Nanobody substitutions against a GreA/GreB C-terminal domain protein

The target is a transcription elongation factor GreA/GreB C-terminal domain-containing protein from unclassified Planctomycetota.

Target sequence: MLSEKIIITAYDYLRLRGWSNLDILKSDLDYFKKILSDMLDDADIVSPWEIPPEVVTMNSKVHLKDYQTQEELILSLVFPPDADLKKNRLSILTPLGVALLGSKVGQQIETRIEVKQLLYQPESAGDFHL

Starting nanobody, numbered sequentially along the chain: QVQLQESGGGLVAAGGSLRLSCAASGNFFLLGAMGWYRQAPGKERELVASISLRGRANYADSVKGRFTISRDNAKNTVYLAMASLKPEDTAVYYCAAALAGNFNDNLSNEEDYDYWGQGTQVTVSS

The two are predicted to dock like this:
């Protein structure tokens, strides 16, 4: 699942590269930093206005469906300081976070969770500072 | 929502062994750390053992060397193997799970655990 090449904006790439290199985090986070670093090494980098509207970017709001439980989730994919899962803000440095970045509407994650809809993509809304 | 279900409790003689299980269901892809707490009558609930998503374990001093926590991420189940049981281990044992964190993988702080099971009674007879 995480081995596919992704398309990412230059702005997201630069910010995410900073987080993938942070040395002071606990060991479990080192695992996700490594996954993120590998994804960034292989990514196709585009300008923010060139990103396809169906691609999950940082600060995007996504509607997910878990077909095993039939539960649905609405989450925003955020940088670690903004994370608060009780408010539906999911950190990039988590199992689901690294799997969501660069995924597309209709894509299945872990063959179980579908990205049903991208409710908000900053780039499509002209919010290039996010 | 995540739901936690404990099993494996019961009555056992001092010196005996038990193995507790806790299965997570629902949106368990959002979980990070899991753990076991216990509460004896008239006492506050206390940490017994916790385990990170990647398997790093932490134990209360009172159970080190006697209890082992483990997890099976494919089944989203955490286990507590309890050996050399003592009457003072008598308590209700609760499974707890934390949502995956951002910076903080705090295995010790009870308030960081977002989901709790209903508990299973362990009684150790003298």
């Amino acid at each position: 699942m995480l081995s596919e090449k992704i398309i990412i904006t230059a702005y997201d790439y630069l910010r995410l590269r900073g987080w993938s290199n942070l040395d002071i985090l606990k060991s479990d986070l080192d695992y996700f930093k490594k996954i993120l670093s590998d994804m960034l090494d292989d990514a196709d980098i585009v300008s923010p206005w060139e990103i396809p509207p169906e691609v999950v970017t940082m600060n995007s709001k996504v509607h997910l469906k878990d077909y095993q439980t039939q539960e649905e989730l609405i989450l925003s994919l955020v940088f670690p300081p903004d994370a608060d899962l009780k408010k539906n803000r999911l950190s990039i440095l988590t199992p689901l976070g690294v799997a969501l970045l660069g995924s597309k509407v209709g894509q299945q994650i872990e063959t179980r969770i579908e990205v049903k809809q991208l409710l908000y993509q900053p780039e499509s809304a002209g919010d290039f500072h996010l | 929502q995540v739901q936690l279900q404990e099993s494996g409790g019961g009555l056992v003689a001092a010196g005996g062994s038990l193995r507790l299980s806790c299965a997570a269901s629902g949106n368990f892809f959002l979980l990070g750390a899991m753990g076991w707490y216990r509460q004896a009558p008239g006492k506050e609930r206390e940490l017994v053992a916790s385990i990170s998503l990647r398997g790093r374990a932490n134990y209360a001093d009172s159970v080190k060397g006697r209890f082992t926590i483990s997890r099976d991420n494919a089944k989203n189940t955490v286990y507590l193997a309890m050996a050399s049981l003592k009457p003072e281990d008598t308590a209700v044992y609760y499974c707890a799970a934390a949502l995956a964190g951002n910076f903080n993988d705090n295995l010790s702080n009870e308030e960081d655990y977002d989901y709790w099971g209903q508990g299973t009674q362990v009684t150790v007879s003298s």

All structures and outcomes here are computed rather than measured, so real binding may differ.

Step 1 is Phe29→Arg + Arg54→Tyr, and the predicted affinity falls far behind that of the starting design. Originally, Phe29 in CDR1 rests against the target's Arg112 and Ile113, while Arg54 in CDR2 lies along the target's Asp28 and Tyr31, with a backbone hydrogen bond to Asp28. The variant has no reliable placement on the target. A positive charge beside Arg112 may be unwelcome, but either substitution could be responsible.

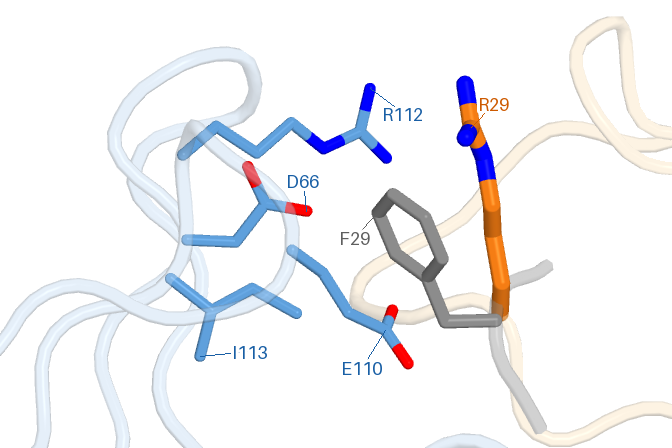
Phe29→Arg, with the old side chain in gray, the new one in orange, and target residues Asp66, Glu110, Arg112 and Ile113 in blue. In every panel, a dashed line is a polar contact in that particular model; only those that persist from model to model count as bonds in the text.

For step 2, Ala100→Ile, the predicted binding call is much weakened relative to the start. Ala100 in CDR3 sits against the target's Thr94, and with isoleucine the binding arrangement becomes uncertain. A spot that suits a methyl group probably lacks room for a larger, branched side chain.

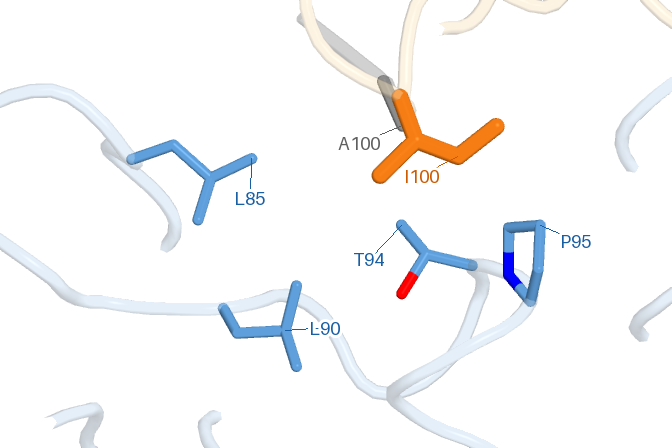
Ala100→Ile laid onto the earlier design's pose, with target residues Leu85, Leu90, Thr94 and Pro95.

So here's the deal with step 3, Arg54→Phe + Leu99→Ile: it is predicted to bind worse than the start. The substitutions affect the CDR2 contact with the target's Asp28 and Tyr31 and the CDR3 contact between Leu99 and the target's Leu85. The new complex is too uncertain to read contacts from. An aromatic ring at 54 is again part of a losing pair, though moving the branch point at 99 could also hurt.

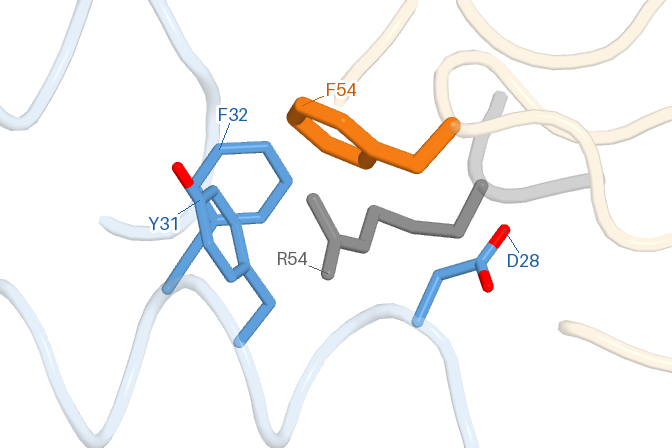
Arg54→Phe beside target residues Asp28, Tyr31 and Phe32.

If we introduce Phe28→Tyr in step 4, we expect tighter binding. The binder's Phe28 leans on the target's Arg112. Tyrosine keeps that contact and adds hydrogen bonds to the target's Gln68 and Arg112, so a ring with a polar tip seems to suit this polar patch. This becomes the best design so far.

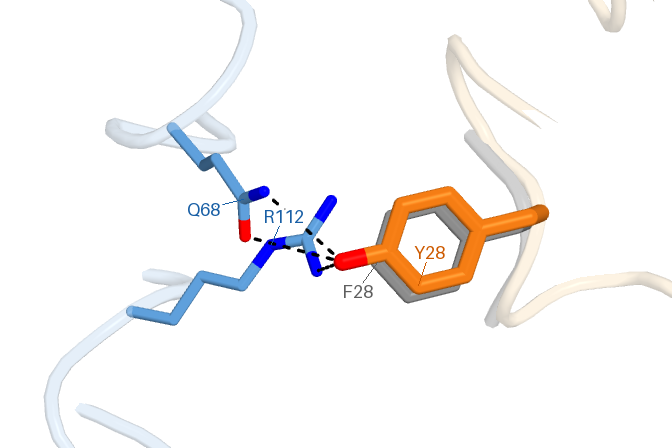
Phe28→Tyr beside target residues Gln68 and Arg112.

In step 5, the predicted affinity conferred by Tyr28→Leu + Asp114→Asn trails that of the best design so far by a wide margin. Leucine lacks the ring and hydroxyl that engaged the target's Arg112 and Gln68, and neutral asparagine cannot keep Asp114's salt bridge from CDR3 to the target's Lys86. No dependable complex emerges, and either loss might explain it.

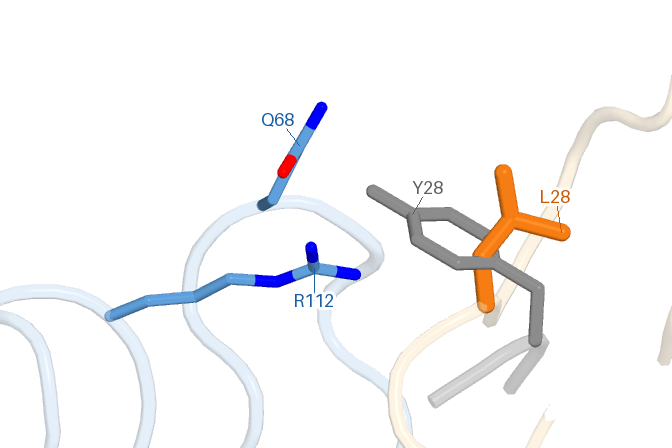
Tyr28→Leu with target residues Gln68 and Arg112.

Step 6 is Phe29→Tyr + Asn102→Pro, and the call is improved predicted binding. In the best design so far, Phe29 nestles among the target's Asp66, Leu73, Leu96, Arg112 and Ile113. Tyrosine retains these neighbors and hydrogen bonds to Asp66, a sensible match for a largely hydrophobic pocket containing an acid. In CDR3, Asn102 had no lasting contact, whereas Pro102 meets the target's Pro80 and makes a backbone hydrogen bond to its Ser91.

Elsewhere, the binder's Gly26 gains a backbone hydrogen bond to target Arg112, and its Asp105 no longer sits close to the like-charged target Asp28. The binder's Asn27 loses touch with target Leu73, and Tyr28 gives up its bond to target Gln68. This step cannot divide the credit, and both substitutions carry forward.

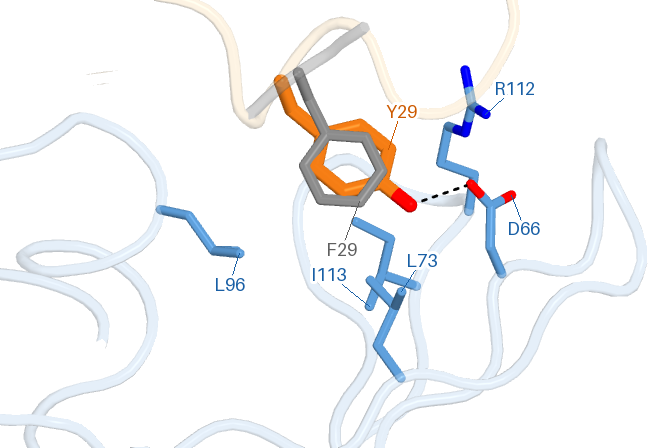
Phe29→Tyr among target residues Asp66, Leu73, Leu96, Arg112 and Ile113.

Here's the deal with Arg54→Val in step 7: it is modelled to bind about the same as the best design so far. Valine still touches the target's Asp28 and Tyr31, although the backbone hydrogen bonds from binder residues 53 and 54 to Asp28 disappear. The binder's Arg56 shifts from target Ser27 to Asp28, and Tyr29 loses contact with target Arg112. The long, charged side chain at 54 appears dispensable, but the substitution is not kept.

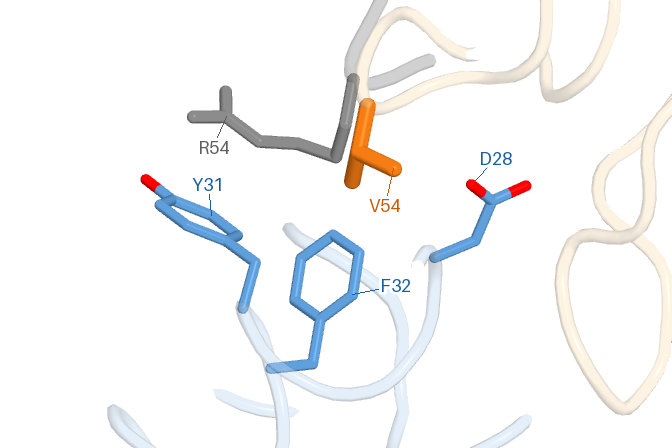
Arg54→Val beside target residues Asp28, Tyr31 and Phe32.

If we introduce Arg54→Val + Gly101→Ser in step 8, we see looser predicted binding. Valine again contacts the target's Asp28 and Tyr31. Gly101 in CDR3 only grazed the target's Ser91 and Thr94, and serine finds no consistent partner. The binder's Leu99 picks up target Lys86, while its Arg56 leaves target Ser27. Since valine alone was neutral, serine is the likely cost in this setting, perhaps through an altered loop shape.

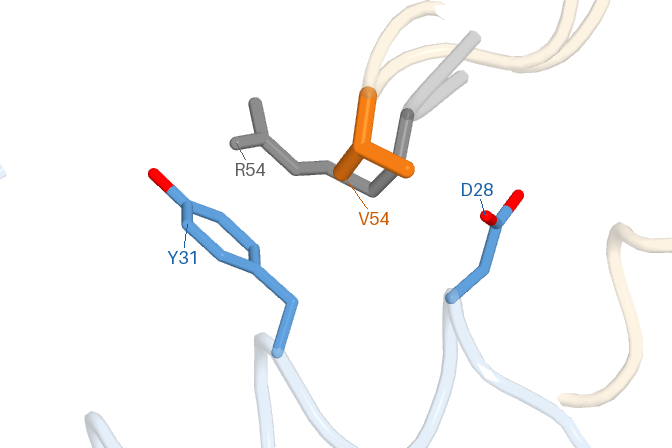
Arg54→Val with target residues Asp28 and Tyr31.

In step 9, the computed affinity with Tyr29→Val + Phe103→Pro is far below that of the best design so far. Valine is probably too short to fill Tyr29's pocket, and its side chain cannot hydrogen bond to the target's Asp66. Proline removes the CDR3 aromatic ring that lay against the target's Leu29 and Pro80. The variant cannot be placed with confidence, and the two effects cannot be separated.

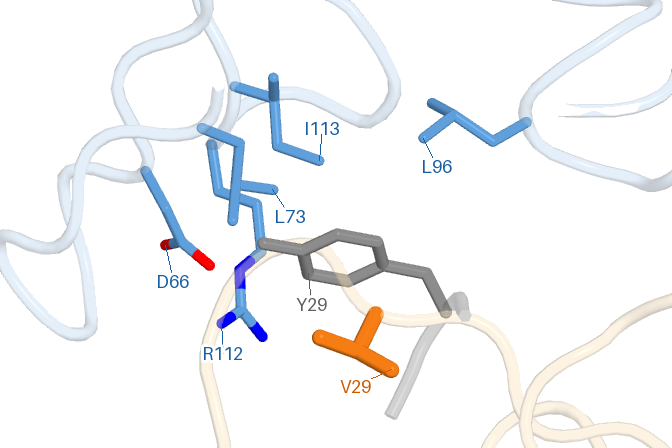
Tyr29→Val laid onto the earlier design's pose, with target residues Asp66, Leu73, Leu96, Arg112 and Ile113.

For step 10, Asn104→Glu + Asp105→Asn, the prediction is weakened binding relative to the best design so far. The binder's Asn104 hydrogen bonds to the backbone of target Leu93. Glutamate instead lies against target Asp28, plausibly trading a useful bond for charge repulsion. Residue 105 only brushes target Lys26 either way, and the binder's Arg56 loses contact with target Ser27. The pair is dropped.

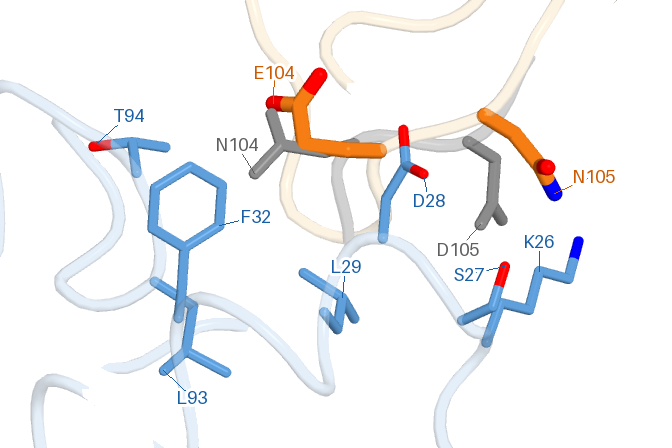
Asn104→Glu + Asp105→Asn, with target residues including Lys26, Ser27, Asp28 and Leu93.

The deal with step 11, Asn106→Leu, is that it is expected to bind about the same. Neither side chain at this CDR3 position holds a contact with the target, so the added hydrophobic surface apparently has nothing to bury against. Asn106 stays.

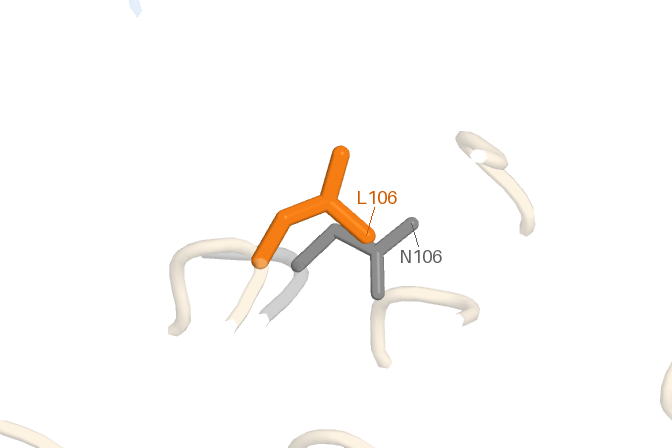
Asn106→Leu, with no target residue close enough to be drawn.

If we introduce Arg54→Val + Leu107→Pro in step 12, the prediction is tighter binding. Valine keeps its contacts with the target's Asp28 and Tyr31 without the backbone hydrogen bond, and residue 107 in CDR3 has no stable target contact before or after. The contacts do not explain the gain. Valine alone was neutral on this same background, which points to the proline, possibly because it stiffens the loop. Both substitutions carry forward.

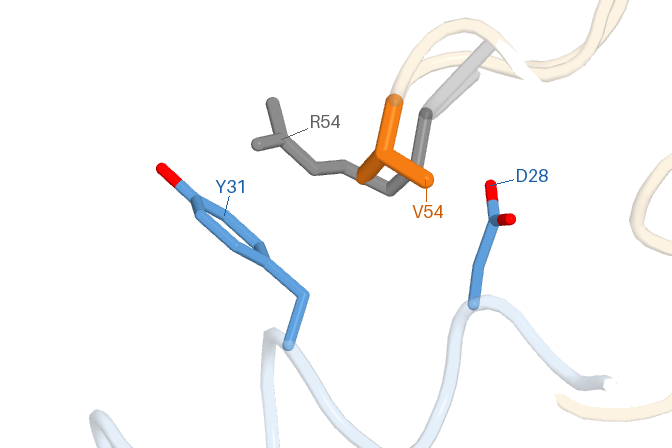
Arg54→Val next to target residues Asp28 and Tyr31.

In step 13, the predicted affinity conferred by Val54→Thr + Gly101→Ser exceeds that of the best design so far. Threonine has nearly valine's shape and preserves the contacts with target Asp28 and Tyr31, while its hydroxyl adds a hydrogen bond to Asp28. Residue 101 makes no persistent contact in either form. The new bond is a tempting explanation, given serine's showing in step 8, but threonine is not tested alone, and serine may behave differently with Pro107 in the loop. Both are kept.

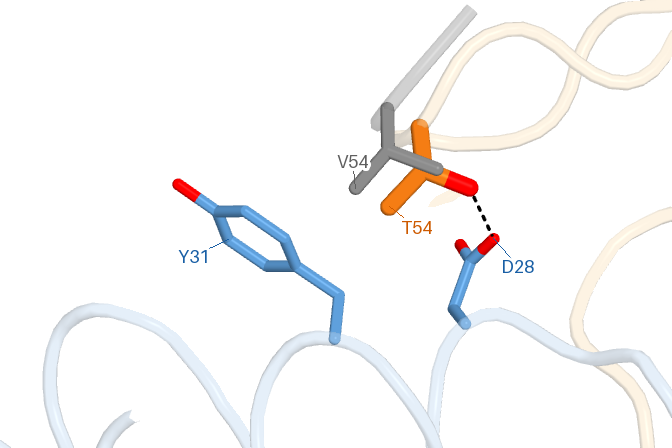
Val54→Thr beside target residues Asp28 and Tyr31.

For step 14, Tyr28→Gly, the computed call is weaker binding than the best design so far. Glycine loses both the packing and the hydrogen bond with the target's Arg112. The binder's Thr54 gains a backbone hydrogen bond to target Asp28, apparently too little to compensate. Tyr28 stays.

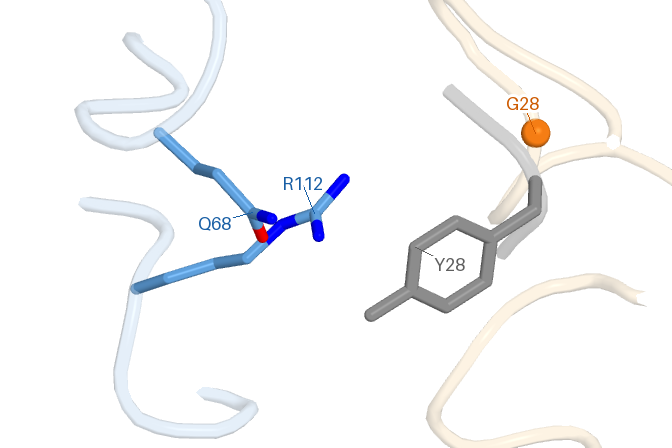
Tyr28→Gly with target residues Gln68 and Arg112.

So here's the deal with Tyr29→Phe in step 15: it is predicted to bind worse. The ring still contacts the target's Leu73, Leu96 and Ile113 and now touches Arg112, but its interaction with Asp66 is gone. The binder's Thr54 again gains a backbone bond to target Asp28. This reversal isolates the hydroxyl and suggests that its bond to Asp66 contributed in step 6. Tyr29 stays.

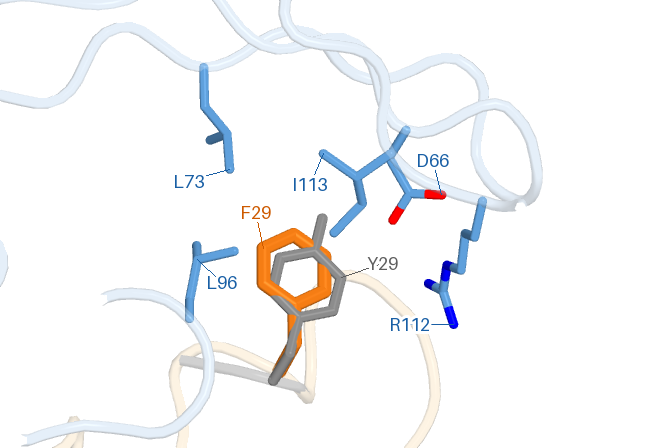
Tyr29→Phe among target residues Asp66, Leu73, Leu96, Arg112 and Ile113.

The best design overall comes from step 13 and is predicted to bind far better than the start, with a confidently modelled interface. It carries Phe28→Tyr + Phe29→Tyr + Arg54→Thr + Gly101→Ser + Asn102→Pro + Leu107→Pro.

Final sequence: QVQLQESGGGLVAAGGSLRLSCAASGNYYLLGAMGWYRQAPGKERELVASISLTGRANYADSVKGRFTISRDNAKNTVYLAMASLKPEDTAVYYCAAALASPFNDNPSNEEDYDYWGQGTQVTVSS

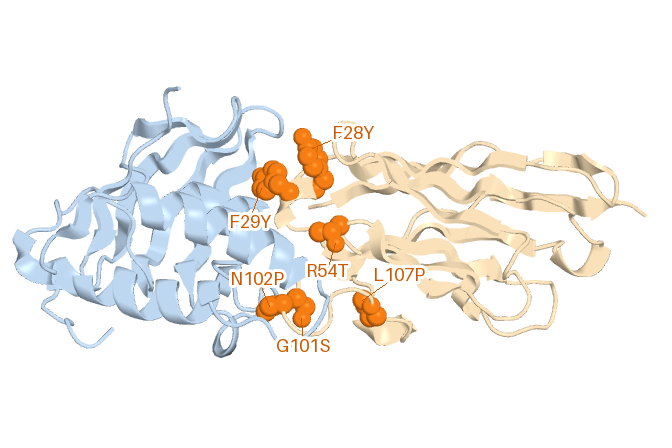
The whole final complex, with the target in pale blue, the binder in pale orange, and side chains that differ from the start as orange spheres.

Against this target, the predictions favor side chains that preserve packing while adding a hydrogen bond. The clearest cases are in CDR1, with Tyr28 against the target's Arg112 and Tyr29 reaching target Asp66 from the pocket formed by Leu73, Leu96 and Ile113. CDR2 gathers around target Asp28, with hydrogen bonds from Ser52, Thr54 and the Leu53 backbone and a salt bridge from Arg56. A compact side chain is enough at 54.

In CDR3, the favored design keeps a small Ala100, sets Leu99 against target Leu85, places Pro102 and Phe103 around target Pro80, and pairs Asp114 with target Lys86. Pro107 seems to help indirectly. The predictions argue against bulk at 100, removing the side chain at 28, and losing the hydroxyl at 29. With less certainty, because they appear only in pairs, they also disfavor arginine or valine at 29, aromatic rings at 54, proline at 103, an acid at 104, and neutralizing Asp114.